Interviewer: How does a small protein grip a surface made largely of greasy side chains and exposed strand backbone? That is the problem on this bacterial proline-tRNA ligase class II C-terminal domain-containing protein.

The target sequence is: MQNNMLTNASDFLNANIFTVESYEDFKIKINDGGFVKCGWDGTEETEKNIKKDTNATIRCIPFNQDNSSKINCIYSKKNAKHEVIFAKAY

The starting minibinder is: NNLNEPLSKKDKEMLRLLYQILMMHIPPDGPEKRKRIEKLDKKAYELLSDKNEDATKKQVVDVFRELIPLVDDPDAPGVKLVQEVLSQN

A model of the two together, with the target as the first chain:
């Protein structure tokens, strides 16, 4: 039974978190009410600009950050400091 | 199911996923909520870190119970999944 809970959690995340390649696609997916995993340069400026544009906020920094060094910030295009999950605040 | 024993690797893996699901549903609305989220997030990160060999399931469940009232939709499927797991403890 415990293994089913791990699989259920993993399946939920895989089905509900999307990745995008551009800030334009980020804005579309966020506006649709999705959860988006992408790079963030770690700056408050970027966080504030994204909130102003989309009303999205950072919800968490996943424990696995192996991918963060391989991607750019979705907004600034600088190297990402973290891979994070955004969702629209209402 | 001993809440006071150190977390197994599998327990830690499962709780990390459930924590991520829960936090996805908690918008940081306002300075007081943001401050509370930051404290709880730091605690969860410390408890679920690979470096922490002494963390217990009870400690993590206690953090989850403080986070659940902060969700924006308690009926969301992800929130219900987390609550179902907690009800077994």
């Amino acid at each position: 039974m415990q293994n089913n809970m791990l699989t259920n959690a993993s399946d939920f995340l895989n089905a509900n978190i999307f990745t995008v390649e551009s800030y334009e696609d980020f804005k579309i997916k966020i506006n649709d009410g999705g959860f988006v995993k992408c790079g963030w340069d770690g700056t408050e400026e970027t966080e504030k600009n994204i909130k102003k544009d989309t009303n999205a906020t950072i919800r968490c920094i996943p424990f696995n950050q192996d991918n963060s060094s391989k991607i750019n910030c979705i907004y600034s295009k600088k190297n990402a400091k973290h891979e994070v999950i955004f969702a629209k605040a209402y | 199911n001993n809440l006071n024993e150190p977390l197994s690797k599998k327990d830690k893996e499962m709780l990390r996923l459930l924590y991520q699901i829960l936090m996805m549903h908690i918008p940081p609305d306002g300075p007081e909520k943001r401050k509370r989220i930051e404290k709880l997030d730091k605690k969860a990160y410390e408890l679920l870190s690979d470096k922490n060999e002494d963390a217990t399931k009870k400690q993590v469940v206690d953090v989850f119970r403080e986070l659940i009232p902060l969700v924006d939709d308690p009926d969301a499927p992800g929130v219900k999944l987390v609550q179902e797991v907690l009800s077994q403890n």

Designer: It has to fit nonpolar shapes together without stranding polar groups away from water. Binder helix 1 lies across target L6, A9, F12 and L13 and reaches the region from R59 to F63. Helix 2 meets target F63, and helix 4 meets target M5 and N8. Every structure and outcome here is predicted by computation, not measured.

Interviewer: Relative to that start, would M24N, P28Y and G78W be expected to raise or lower binding?

Designer: Lower it sharply, most likely, so the start remains the current lead. Binder M24 in helix 1 nestles among target L13, I17, F35 and I85, and hydrogen bonds to R59 through backbone. Small, polar N24 keeps only I85 and bonds to target C60 as the pose shifts. The new loop tyrosine gains contacts, while the helix 4 tryptophan finds no steady partner. Lost nonpolar packing is a plausible cause, though no mutation is isolated.

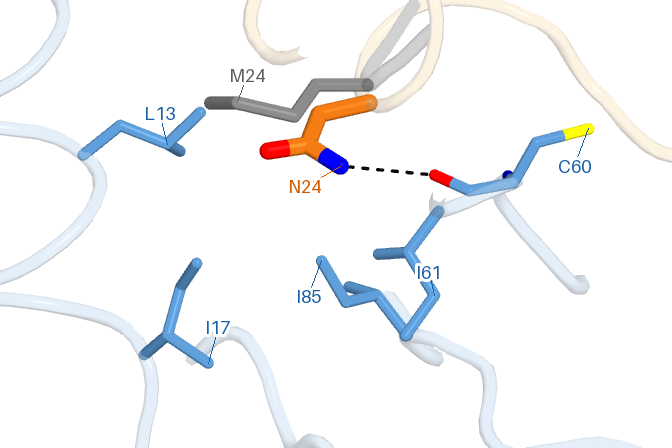
M24N near target L13, I17, C60, I61 and I85, with the old binder laid onto the new pose, the old side chain gray, the new one orange and target residues blue. The close-ups each come from a single predicted structure, whose polar contacts are dashed; the discussion ignores those that don't recur across predictions.

Interviewer: Would swapping the current lead for the M14V, Y45M, G78E mutant improve our hit?

Designer: No, a large predicted setback. Shortening M14 in helix 1 keeps target L6 but gives up M5. Methionine at 45 still meets target F63, and E78 settles against target F12, which glycine only grazes. Binder L18 and L81 also lose their contacts, so the added bulk at 78 may disturb the fit.

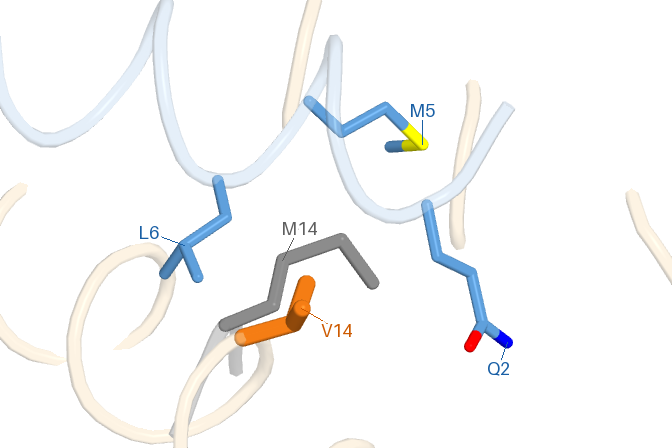
M14V with target Q2, M5 and L6.

Interviewer: Are P77E and L81M likely to strengthen binding?

Designer: Yes, likely, and both enter the current lead. In helix 4, L81 touches only target N8, whereas the longer, flexible methionine reaches M5, A9 and F12 too. E77 rests against target F12, which proline hardly reaches, and binder L18 picks up target M5. Fuller coverage of the target helix probably explains the pair's gain.

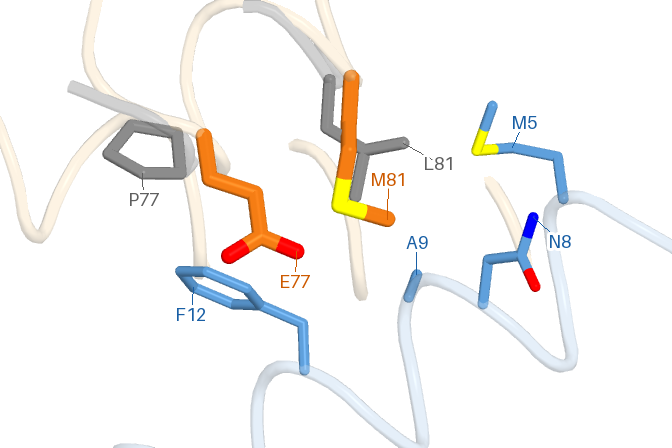
L81M and P77E with target M5, N8, A9 and F12.

Interviewer: Do R16K, Q20I and Y45R hurt binding?

Designer: No, they are predicted to help, and all are carried forward. In helix 1, K16 leans on target F63, where R16 has no steady contact in the current lead. I20 keeps glutamine's contacts with target L13 and P62 and adds F63, placing hydrocarbon against hydrocarbon. In helix 2, R45 keeps tyrosine's contact with F63 and adds a hydrogen bond to the backbone of target I61. Any of these could contribute.

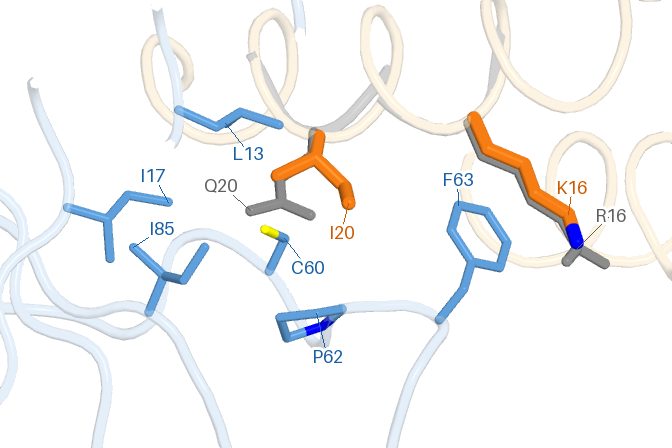
Q20I and R16K with target L13, I17, C60, P62, F63 and I85.

Interviewer: If L17K and M23L were made, would binding suffer?

Designer: No, it should hold steady, and the current lead stays. Lysine at 17 loses target A9 but keeps L6, S10 and L13, presumably using its carbon chain much as leucine does. L23, further along helix 1, touches target C60 just as methionine does.

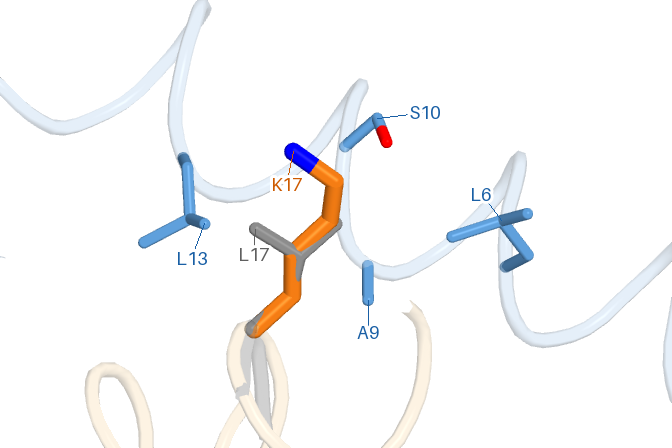
L17K with target L6, A9, S10 and L13.

Interviewer: Does the E13Y, L17N, E77Q mutant lose affinity?

Designer: No, predicted affinity is preserved, though nothing is adopted. Y13 in helix 1 still meets target L6, and Q77 still meets target F12. N17 keeps only target L13, which suggests that leucine's broad contact there is dispensable, as is the charge at 77.

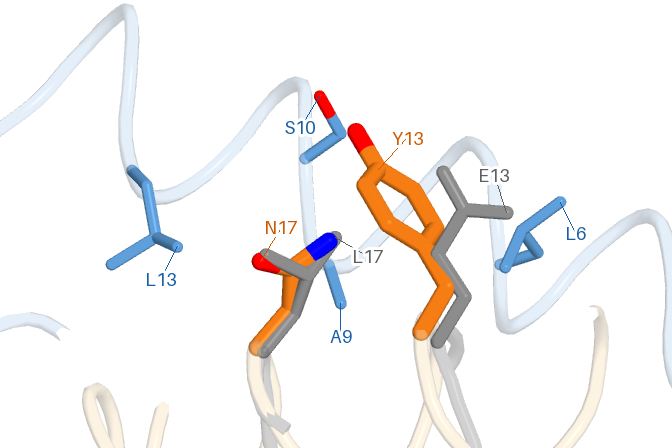
L17N and E13Y with target L6, A9, S10 and L13.

Interviewer: Would P28Y, R34H and G78T be expected to raise or lower binding?

Designer: Lower it greatly, most likely, so they are dropped. Y28 touches target T57 as proline does, and H34 in helix 2 loses arginine's faint brush with target E47. T78 presses on target F12, while binder M14 and L18 both lose target M5. Threonine may crowd a gap that suits glycine, or removing proline may loosen the loop.

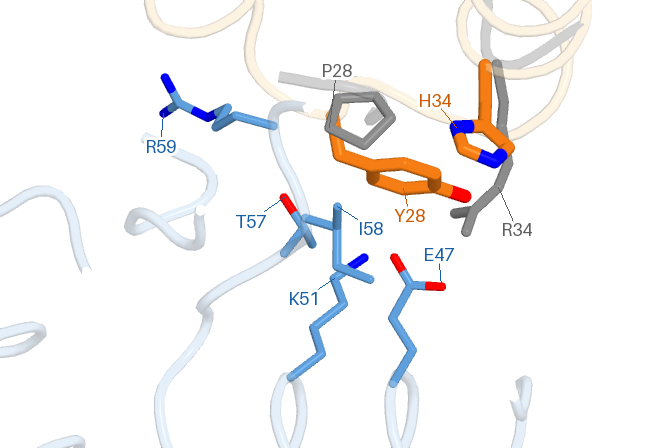
P28Y and R34H with target E47, K51, T57, I58 and R59.

Interviewer: Would swapping in M23Y, R34Y and R45I improve our hit?

Designer: No, the prediction is a major setback. Y23 retains target C60, and Y34 has no steady partner. I45 still touches target F63, but its side chain cannot hydrogen bond to the I61 backbone. Binder L18, I20 and M24 each lose a contact too, so the trouble may extend beyond that bond.

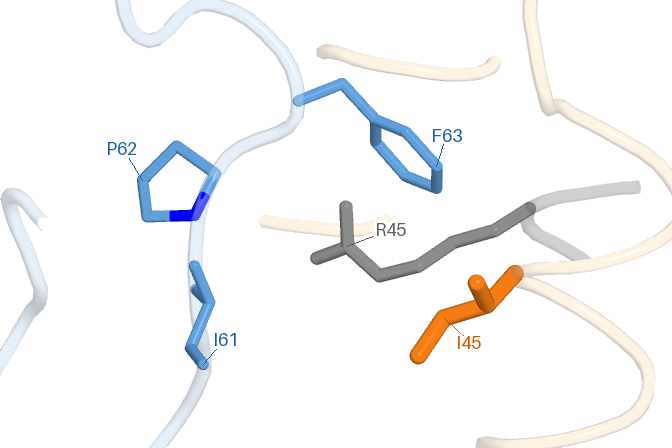
R45I with target I61, P62 and F63.

Interviewer: Are D11N, V85A and N89D likely to strengthen binding?

Designer: No, probably neutral, and the current lead stands. Position 11 in helix 1 and position 89 at the binder's tail have no steady target contact before or after. In helix 4, alanine still reaches target M5, so valine's extra bulk appears to add little.

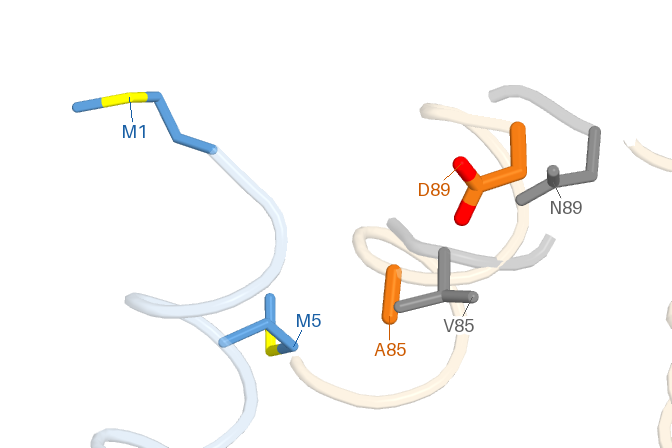
V85A and N89D with target M1 and M5.

Interviewer: Do K16E and M24W hurt binding?

Designer: Yes, badly, in the prediction, and neither is kept. E16 still touches target F63 despite the reversed charge. W24 keeps methionine's partners and adds target F12 and N16, but binder H25 loses target F12, and binder L18 loses target M5 and A9. The rigid ring may wedge its neighbours away, although the glutamate could share the blame.

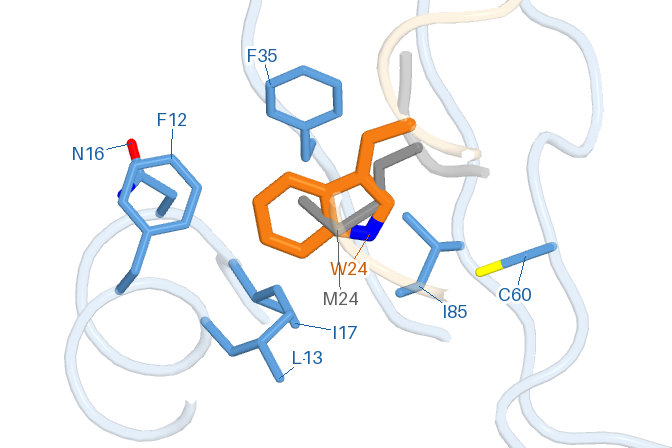
M24W with target F12, L13, N16, I17, F35, C60 and I85.

Interviewer: If L17K, M23L, R34N and V85F were made, would binding suffer?

Designer: No, modelled binding actually improves, and all four join the current lead. K17 and L23 make the same contacts as in their earlier, neutral pairing, which points toward the other mutations or the combination. N34 gives up the marginal approach to target E47. F85 meets target M5 as valine does, and aromatic rings often sit well against methionine, but the contacts alone don't explain the gain.

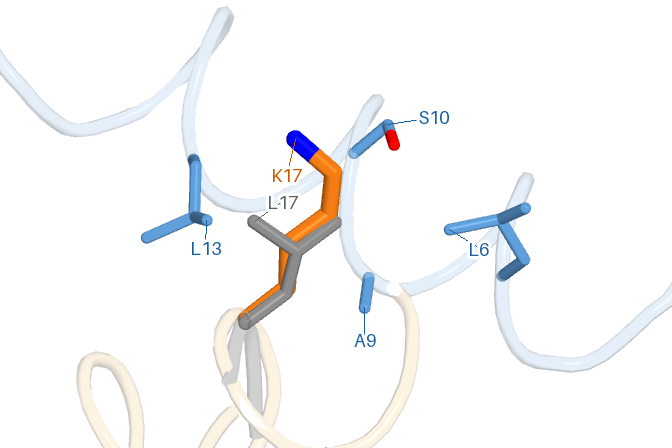
L17K with target L6, A9, S10 and L13.

Interviewer: Does the L23M, S49N, M81I mutant lose affinity?

Designer: No, affinity is expected to hold, and the current lead stays. M23 keeps target C60, and loop position 49 makes no steady contact either way. I81 retains target F12 but loses M5, N8 and A9. Methionine's wide reach therefore looks optional here, and touching F12 may be enough.

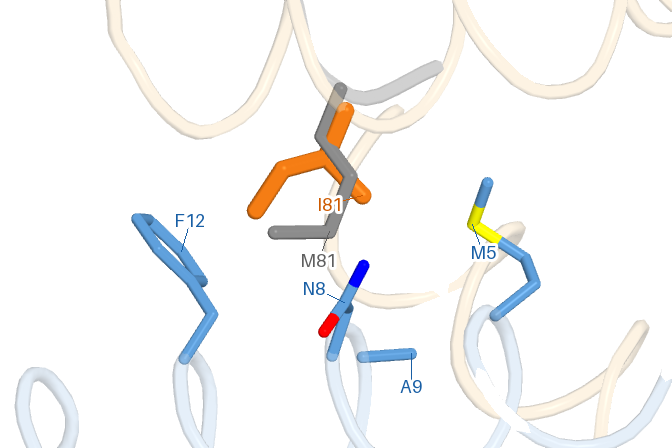
M81I with target M5, N8, A9 and F12.

Interviewer: Would L18D, I21V, L48W and E77R be expected to raise or lower binding?

Designer: Lower it steeply, most likely, so none survives. The binder takes a different pose. In helix 1, D18 loses leucine's hold on target M5 and A9, and V21 trades target A9, F12 and L13 for F35. W48 in helix 2 leaves target F63, and R77 leaves target F12. The cost of burying aspartate on a greasy patch is one likely contributor.

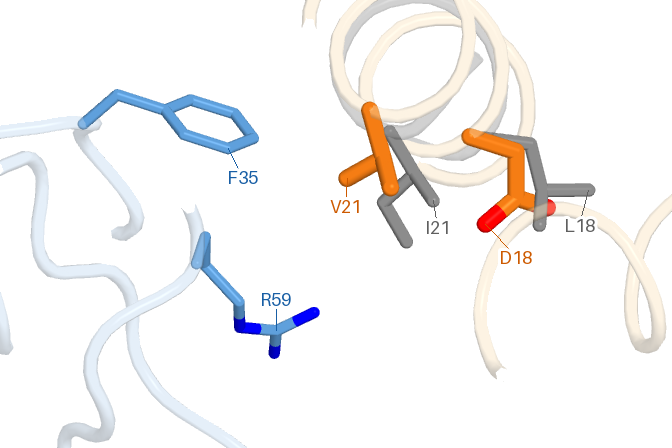
I21V and L18D with target F35 and R59, the old binder laid onto the new pose.

Interviewer: Would swapping in K17L, H25D and R45I improve our hit?

Designer: No, another large predicted setback. D25 in helix 1 loses histidine's contacts with target F12 and F35, whose rings are poor company for a carboxylate. I45 loses target I61 and F63, and the pose shifts. L17 trades target L6 for A9, but leucine serves in earlier leads, so the other mutations are likelier causes.

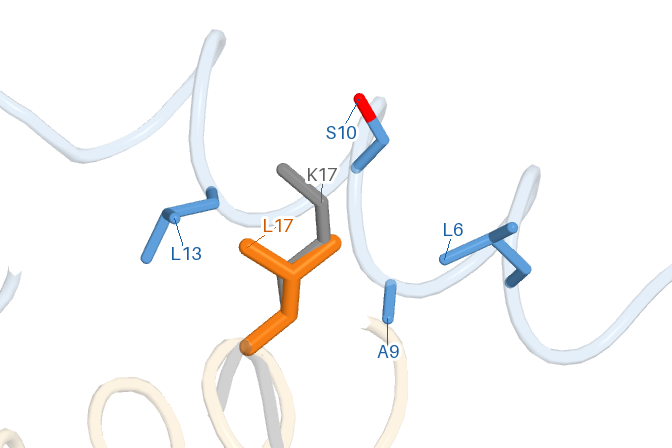
K17L with target L6, A9, S10 and L13, the old binder laid onto the new pose.

Interviewer: Are K17V, D72W and G78L likely to strengthen binding?

Designer: No, they probably weaken it greatly, and are set aside. V17 touches only target A9. Loop residue W72 reaches target Y90, where aspartate merely skims R59, and L78 meets target F12 and N16. Meanwhile binder K10 and E13 lose target L6. Again, filling the space beside glycine 78 may push helix 1 out of place.

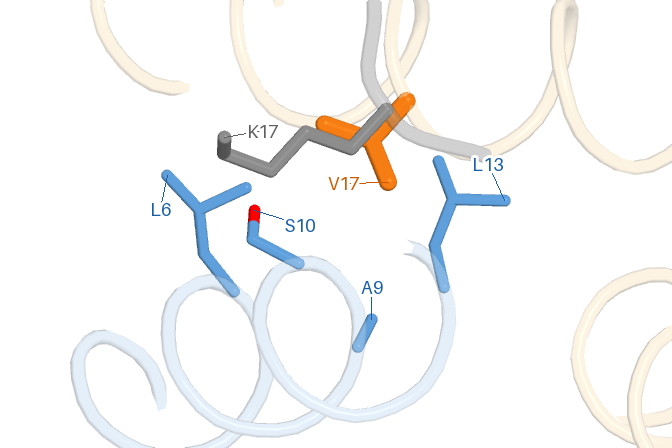
K17V with target L6, A9, S10 and L13.

Interviewer: Do Y19W, I20L and R45K hurt binding?

Designer: Yes, predicted binding falls, and the current lead stays. W19 in helix 1 keeps target F63, and K45 keeps both F63 and the bond to the I61 backbone. L20 leaves target F63 for L13, P62 and I85, while retaining C60. Binder M24 loses those same L13 and I85 contacts, so leucine may be intruding on its space.

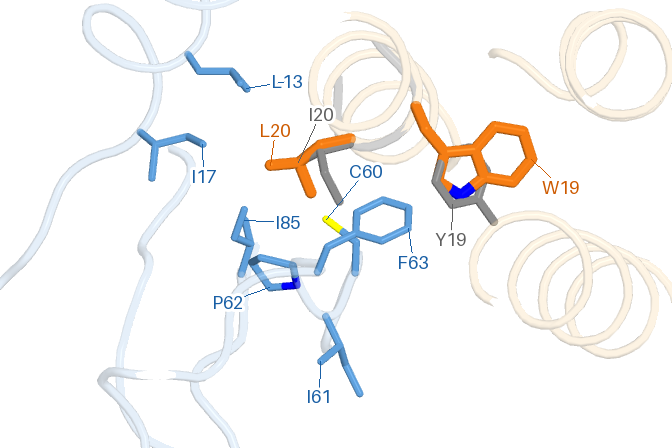
I20L and Y19W with target L13, I17, C60, I61, P62, F63 and I85.

Interviewer: Which design comes out best overall?

Designer: The one carrying R16K, L17K, Q20I, M23L, R34N, Y45R, P77E, L81M and V85F. It is predicted to bind far better than the start, with a confidently modelled interface.

Its sequence is: NNLNEPLSKKDKEMLKKLYIILLMHIPPDGPEKNKRIEKLDKKARELLSDKNEDATKKQVVDVFRELIPLVDDPDAEGVKMVQEFLSQN

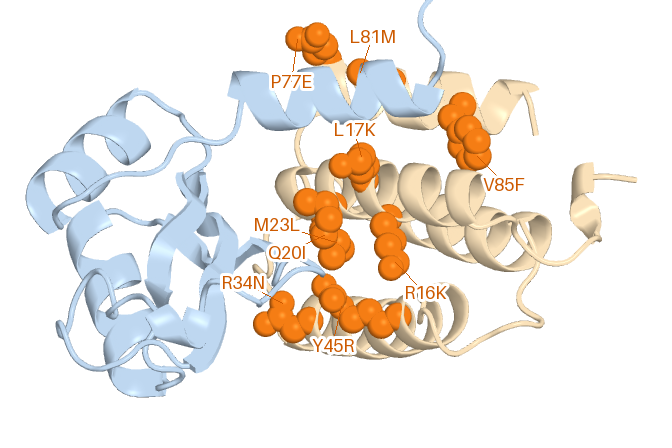
The final complex, with the target pale blue, the binder pale orange and side chains that differ from the start as orange spheres.

Interviewer: What does this target want from a binder?

Designer: The predictions favor a snug, mostly nonpolar helix 1. M14 and L18 cover target M5, I21 and H25 meet target F12, and flexible M24 fits among target L13, I17, F35 and I85. Around target F63, they favor K16, Y19, I20 and L48, with R45 bonding to the target I61 backbone. Helix 4 does well with residues at 77 and 81 that reach target F12, and with F85 against target M5.

Binder position 17 accepts leucine, lysine or asparagine, and 23 accepts methionine or leucine. The predictions discourage aspartate at 18 or 25, asparagine or tryptophan at 24, isoleucine at 45, and replacing P28 or G78. Those mutations always come with others, so each warning is an inference. Above all, the predictions favor keeping helix 1 seated over adding bulk that gains a contact but displaces its neighbours.